User: The target is a helicase associated domain-containing protein from Gordonia.

Target sequence: MCSVGSTPGGTRIARTGLESEFPDWRWNVRDAMFETGLAHFRRYVAVHGTSYIRQHDVFDGFPLGQWVTNRRTDYRVGRLSAERVALFENEFPDWRWTVRGRS

Starting binder: NPPTREEKERRLENLPPEEKQEYLQEIEEAREGVEAAAEAAAEEGSEEAEEAFEEAIDVLTSRIFDLIFFIMPVTGFSYKELVAMMEAAQ

The predicted pose of the binder on its target:
């Protein structure tokens, strides 16, 4: 039996028998937020031909620019899973994690 | 099987208290990060300290806007409940 202390803010979990009995309970509100935003972003890119969007842009009544900005923040702080990082990079050819500015 | 639309809606309406607490813990941690980075920037004035302060604000803003724009409008997590839980988490 693996004894894994759950540290504050930590996410390292070694599965034990009983806790691992909930394997598909991963869909939660954060998953819904990602799925909803991604669906809007896919439509945005299909309509505009680019993955570039300004932070304050609203698309189809959805605050998509802010959603994208929040995902860039997640990436910078290591909170965005590798699967989701790859999704952005593979699906949107002109996607960039850092918005370039001229200084 | 992915959940149906109705199953997703039911899940959102019945958020576990642990999930609500997780969001608030993340916001509180981000707020503490802003406070620490603000103190460092004020004391040091370095470009690195100022960049860390701006990043801390971005993280806090991201957590709050995810909650306000994407969670609360579609759940039973009311503003009154949010404020009460944030005060209790202090």
């Amino acid at each position: 039996m693996c004894s894994v202390g759950s540290t504050p803010g930590g996410t390292r979990i070694a599965r034990t028998g009983l806790e691992s009995e909930f394997p598909d309970w991963r869909w939660n509100v954060r998953d819904a937020m990602f799925e909803t935003g991604l669906a809007h972003f896919r439509r945005y890119v299909a309509v505009h031909g680019t993955s570039y969007i300004r932070q304050h842009d609203v698309f189809d009544g959805f605050p998509l620019g802010q959603w994208v900005t929040n995902r860039r923040t997640d990436y910078r702080v290591g909170r965005l899973s590798a699967e989701r990082v790859a999704l952005f990079e593979n699906e949107f050819p002109d996607w960039r994690w850092t918005v370039r500015g001229r200084s | 099987n992915p959940p149906t639309r109705e199953e997703k809606e039911r899940r959102l309406e019945n958020l576990p208290p642990e999930e609500k607490q997780e969001y608030l813990q993340e916001i509180e941690e981000a707020r503490e990060g802003v406070e620490a980075a603000a103190e460092a920037a004020a004391e040091e004035g370095s470009e690195e300290a100022e960049e860390a302060f701006e990043e801390a604000i971005d993280v806090l803003t991201s957590r709050i806007f995810d909650l306000i724009f994407f969670i609360m409008p579609v759940t039973g997590f009311s503003y009154k409940e949010l404020v009460a839980m944030m005060e209790a988490a202090q």

Expert: Every structure and binding outcome here is a prediction from computer modelling, not a measurement.

User: Is the binder's V59->S mutant predicted to retain less affinity than the starting design?

Expert: Yes, far less. Valine and serine both only graze the target's T73 and V77 from helix 3. The binder shifts, however, and its E55 loses a salt bridge to the target's R76. That rearrangement may matter more than the local contacts, which explain little.

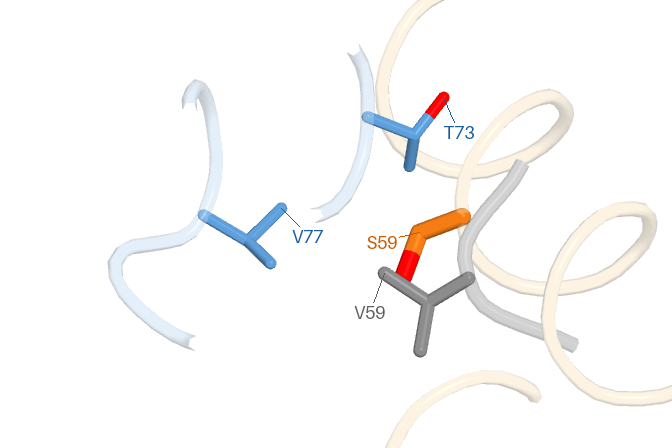
V59->S beside the target's T73 and V77, with the old side chain gray, the new one orange and target residues blue. Only one of the repeated predictions is pictured each time, with dashes for its possible hydrogen bonds; the text follows the consensus of the predictions, so the two can differ.

User: If we swap in K8->M, does the modelled binder hold on any differently?

Expert: Yes, it loses much of its predicted hold. K8, in helix 1, rests against the target's W27 and pairs with its E35. Methionine has no charge for that salt bridge and finds no stable contact. The binder moves, its R11 and L12 leaving the target's W27 and V29, so the lysine may help position this helix.

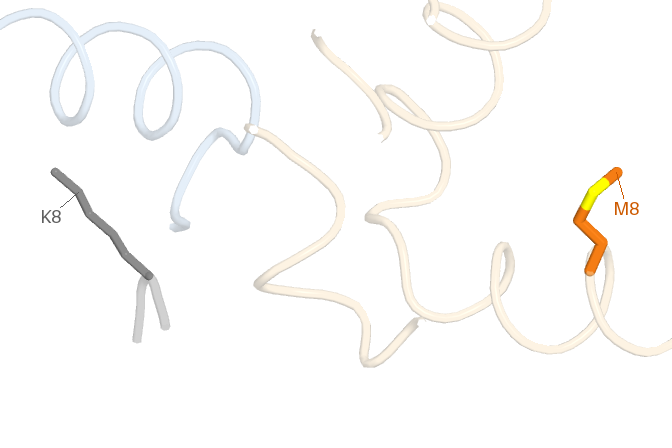
K8->M, with the old binder overlaid on the new pose and no target residue close enough to draw.

User: Should A40->E be considered a gain-of-binding mutation?

Expert: No, it is predicted to lose binding. Neither side chain at this helix 2 position stays in touch with the target. The pose changes and the binder's R11 leaves the target's W27, but the contacts don't show why.

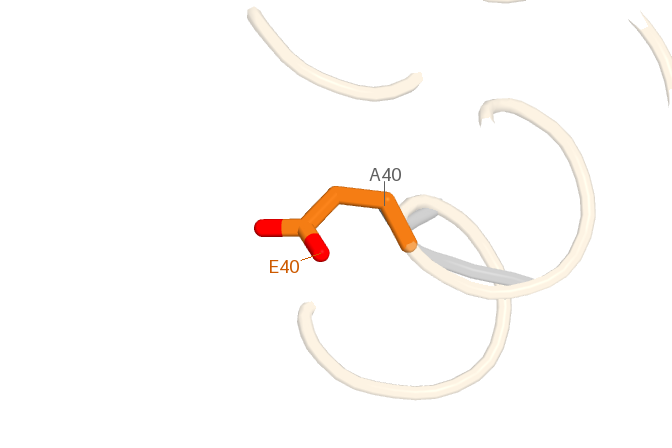
A40->E, with the old binder overlaid on the new pose and no target residue within drawing range.

User: Good or bad for predicted binding: R11->K, E26->I and R63->H together?

Expert: Very bad. Lysine lacks R11's contact with the target's W27. In helix 2, isoleucine gives up E26's salt bridges to the target's R30 and R79. In helix 3, histidine hydrogen-bonds to that R79 but loses R63's salt bridge to the target's D74. The binder's K8 and L12 also lose packing as it shifts. The missing charge pairs plausibly contribute, though no single mutation can be blamed.

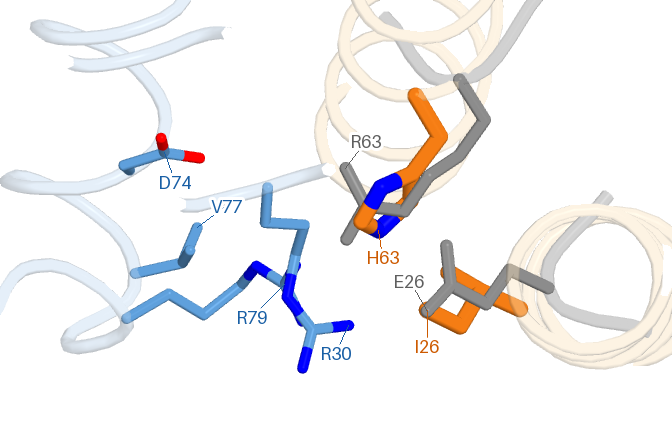
R63->H and E26->I among the target's R30, D74, V77 and R79.

User: Is a mutant with L12->V, E26->D and F69->L expected to retain less affinity than the parent sequence?

Expert: Yes, it retains less in the model. Aspartate preserves E26's salt bridges, and leucine keeps F69's contact with the target's P63 while adding W67. But valine loses L12's packing against the target's V29, and the repositioned binder's K8 and R11 leave the target's W27.

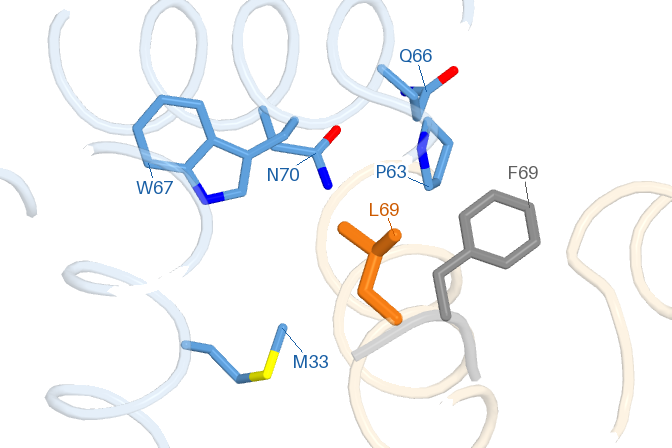
F69->L with the target's M33, P63, Q66, W67 and N70.

User: With L12->V alone, does the predicted hold change?

Expert: Yes, it weakens greatly. The shorter, branched valine apparently cannot reach the target's V29 from helix 1. The binder resettles, and its F70 moves onto V29, abandoning the target's F62, P63 and W67. This mutation is enough to cause a loss by itself, and its previous companions may have softened the effect.

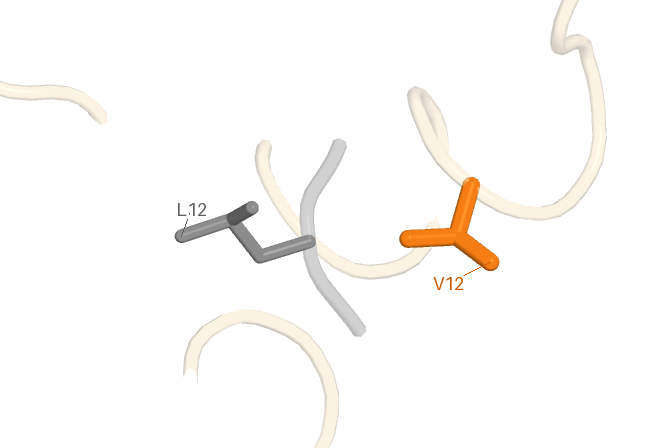
L12->V, with the old binder overlaid on the new pose and no target residue near enough to show.

User: Does combining P3->Y, K8->L and R11->Y make a gain-of-binding mutant?

Expert: No, predicted binding falls. The original residues, in the opening loop and helix 1, all lie against the target's W27, and K8 also pairs with its E35. None of the replacements holds a contact, although such side chains often suit tryptophan. The binder's F69 gains packing in the altered pose, while its L12 leaves the target's V29 and its F70 leaves the target's M33 and F62.

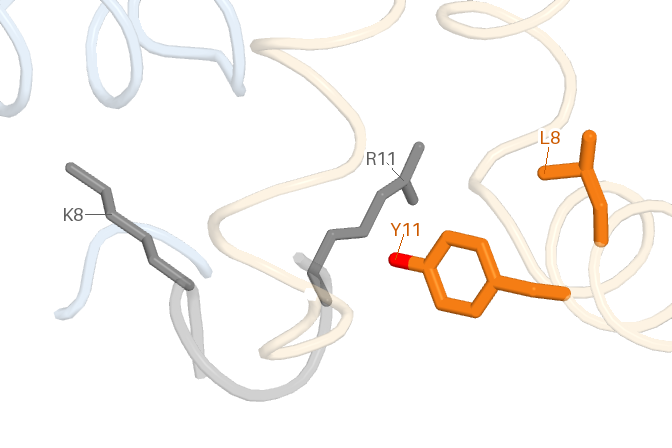
R11->Y and K8->L, with the old binder overlaid on the new pose and no target residue in range.

User: Is R11->F by itself good or bad for modelled binding?

Expert: Bad. Arginine lies against the target's W27, whereas phenylalanine, like lysine and tyrosine before it, makes no lasting contact. The binder shifts and its K8 and L12 lose packing too. Arginine's long reach and flat, charged tip may suit the tryptophan ring in this pose.

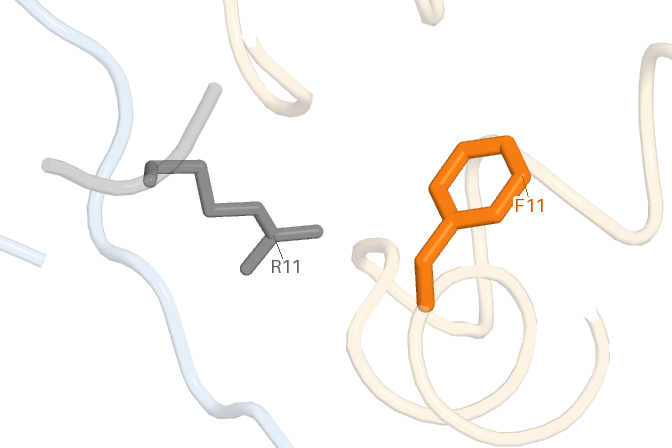
R11->F, with the old binder overlaid on the new pose and no target residue close enough to appear.

User: Does F65->Y retain less predicted affinity than the parent sequence?

Expert: No, about the same. Either ring packs from helix 3 against the target's Q66. The binder shifts and helix 1 loses its packing on the target's W27 and V29, while the binder's F69 gains the target's M33, F62 and W67. Those changes may offset each other.

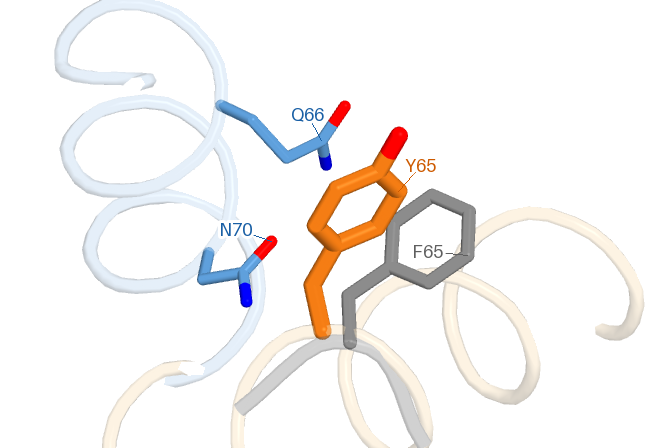
F65->Y beside the target's Q66 and N70.

User: If we bring in K8->Y, E19->Q and S62->A, is the hold expected to differ?

Expert: Yes, the model has it loosening. Tyrosine loses K8's contacts with the target's W27 and E35, while glutamine in helix 2 sits more closely against the target's V29. In helix 3, alanine still touches the target's N70 but lacks S62's hydrogen bond to its backbone and the packing on its T73. As the binder moves, its D66 also loses a hydrogen bond to N70, so weaker polar anchoring may contribute.

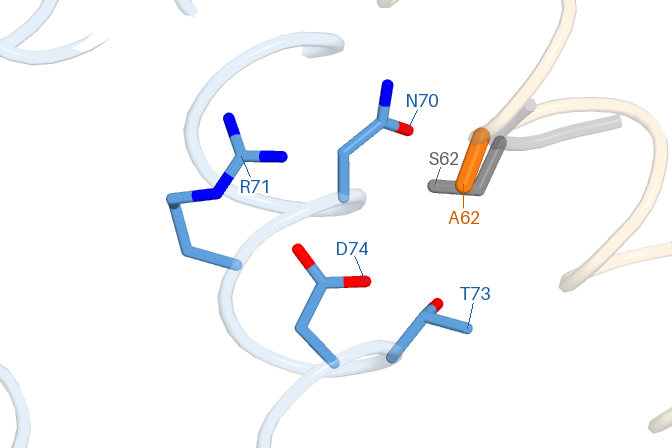
S62->A with the target's N70, R71, T73 and D74.

User: Should E55->R, F65->W and D66->E together count as a gain-of-binding mutant?

Expert: Yes, it gains predicted binding and becomes the parent sequence. All the mutations are in helix 3. Arginine replaces E55's salt bridge to the target's R76 with packing. The broader tryptophan covers the target's P63 as well as Q66. Glutamate keeps D66's hydrogen bond to the target's N70 and salt bridge to its R71, and though it no longer touches M33 there, it escapes the nearby negative charge of the target's D74.

The pose shifts, with helix 1 losing its packing on the target's W27 and V29. The binder's E19, E22 and F69 gain the target's W25, R26 and F62, respectively. Wider packing and less repulsion could explain the gain, but the credit can't be divided.

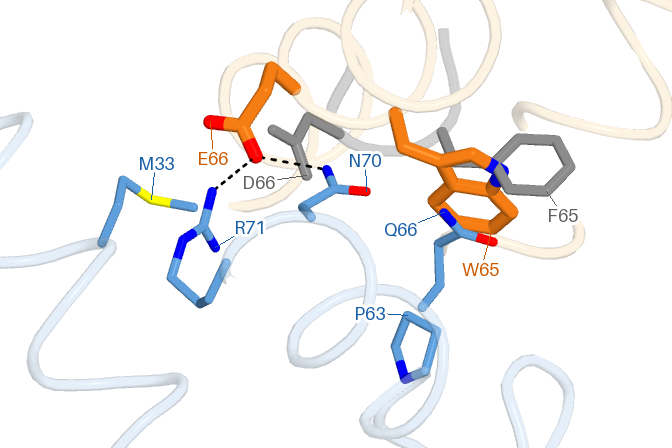
D66->E and F65->W with the target's M33, P63, Q66, N70 and R71.

User: Good or bad for predicted binding: adding T61->V, R63->K and F69->W?

Expert: Very bad, and the model cannot place this mutant reliably, so its contacts are unknown. In the parent sequence, T61 skims the target's Q66, R63 pairs with its D74, and F69 nestles against its M33, F62, P63 and W67. Tryptophan might crowd that patch, or lysine might substitute poorly for arginine, but both are guesses.

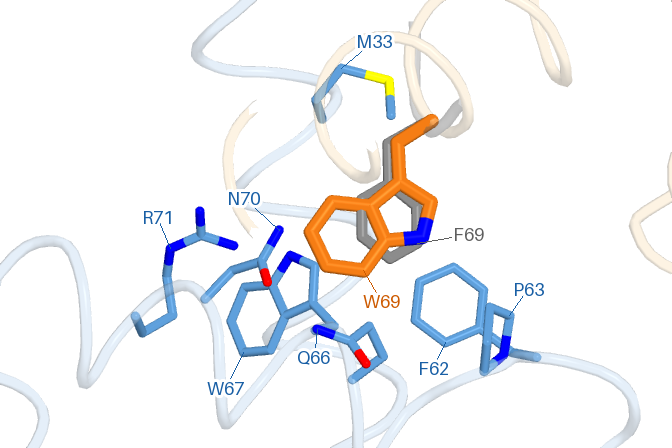
F69->W laid onto the parent sequence's pose, with the target's M33, F62, P63, Q66, W67, N70 and R71.

User: Would E26->A, D58->M and Y79->F leave less predicted affinity than the parent sequence has?

Expert: Yes, far less, again without a trustworthy pose. Alanine cannot form E26's salt bridge to the target's R79. Methionine removes D58's charge near the target's T73 and R76. Phenylalanine drops the hydroxyl of the binder's Y79, which meets the target's P63 from helix 4. Which change matters is unresolved.

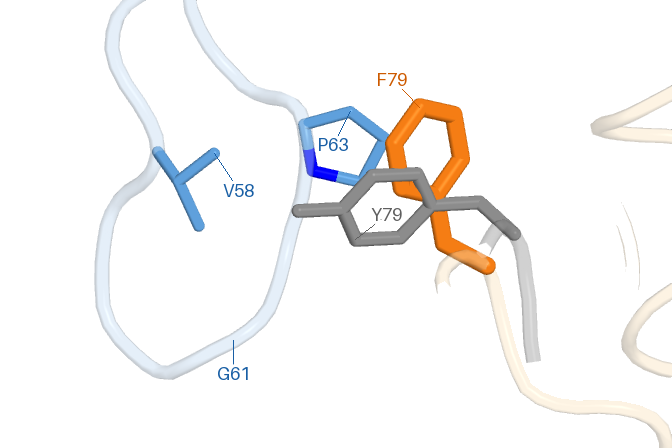
Y79->F laid onto the parent sequence's pose, with the target's V58, G61 and P63.

User: If we swap in P73->L, does the modelled binder hold on differently?

Expert: Yes, it is predicted to hold better, and the mutation joins the parent sequence. Proline in helix 3 touches the target's M33, while leucine reaches both M33 and A32. The binder's Y23 also gains M33, although its E19 and E22 lose the target's W25 and R26. Leucine probably covers this nonpolar surface more fully, and it may suit the helix better than proline.

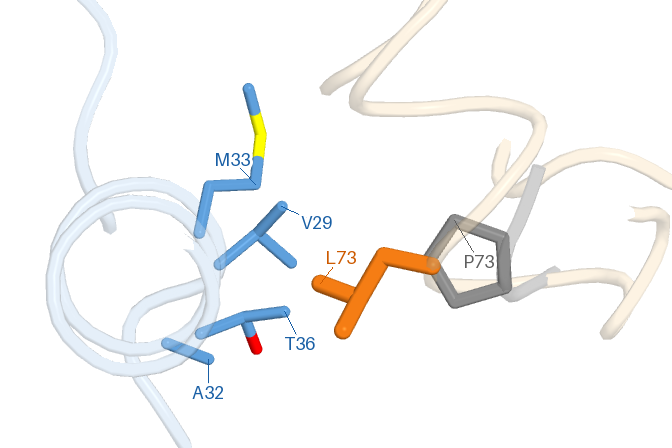
P73->L with the target's V29, A32, M33 and T36.

User: Is the combination of E26->Y, R55->L and S62->T a gain-of-binding mutant?

Expert: No, predicted binding is about neutral, so the parent sequence stays. Tyrosine forfeits E26's salt bridges to the target's R30 and R79. Leucine removes R55's repulsion with the target's R76 and packs against that residue and V77, while the binder's D58 gains a salt bridge to R76. Threonine, like serine, hydrogen-bonds to the target's N70. Gains and losses may cancel.

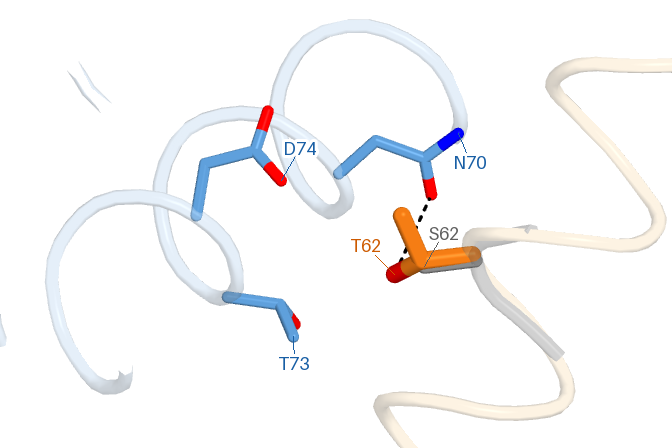
S62->T beside the target's N70, T73 and D74.

User: Are Y23->M, E26->L and F70->I together good or bad for modelled binding?

Expert: Bad. Methionine loses Y23's packing from helix 2 against the target's R30 and M33, and leucine cannot make E26's salt bridges. Isoleucine keeps F70's contact with the target's V29 but not M33. The binder shifts, its E19 pairing with the target's R30 and its F69 reaching M33, which seemingly fails to make up for the lost rings and charge.

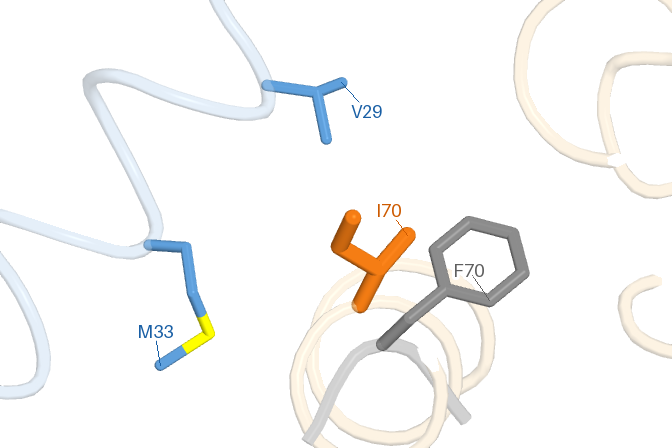
F70->I with the target's V29 and M33.

User: On the current parent sequence, does V59->S retain less predicted affinity?

Expert: No, about the same, and it isn't carried forward. Both side chains merely brush the target's T73, R76 and V77, though the binder's R63 ends up near the like charges of the target's R30 and R71. The same mutation costs the starting design heavily, perhaps because that design relies on the E55 salt bridge, which this one already lacks.

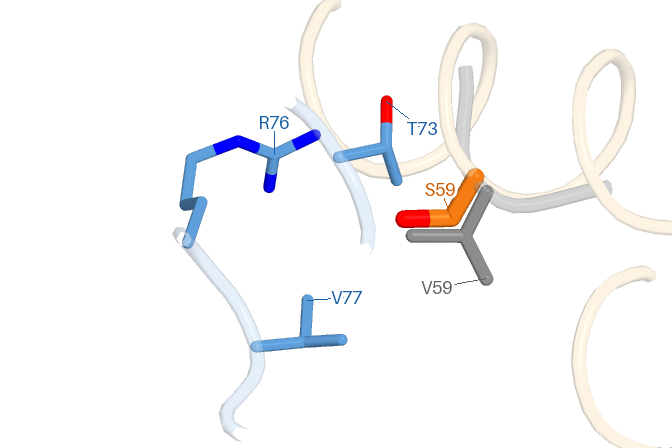
V59->S beside the target's T73, R76 and V77.

User: Which design comes out best, and what does this target want?

Expert: The best carries E55->R, F65->W, D66->E and P73->L. It is predicted to bind far better than the starting design, with a confidently modelled interface.

Final binder: NPPTREEKERRLENLPPEEKQEYLQEIEEAREGVEAAAEAAAEEGSEEAEEAFERAIDVLTSRIWELIFFIMLVTGFSYKELVAMMEAAQ

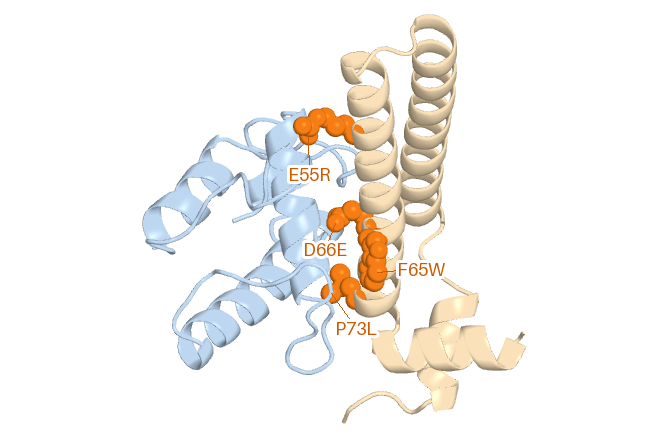
The final complex, with the target pale blue, the binder pale orange and side chains that differ from the start as orange spheres.

The predictions favor an interface led by helix 3, with large hydrophobic side chains over the target's nonpolar patches. The binder's W65, F69, M72 and Y79 gather around the target's P63, with F69 also reaching F62 and W67. The binder's Y23, F70 and L73 cover the target's M33 and nearby V29, R30 and A32. Only leucine at binder position 73 shows a gain in isolation.

The favored polar pattern is a small hydroxyl side chain at binder position 62 for the target's N70, glutamate at 66 for its N70 and R71, and arginine at 63 for its D74. An acid at binder position 26 complements the target's R30 and R79, though one mutant does without it at no net cost.

The models discourage combinations that strip charge pairs or aromatic packing without compensation, and changes to the binder's K8, R11 or L12 while helix 1 still leans on the target. Even a marginal position such as the binder's V59 calls for care, since its predicted effect depends on the surrounding sequence.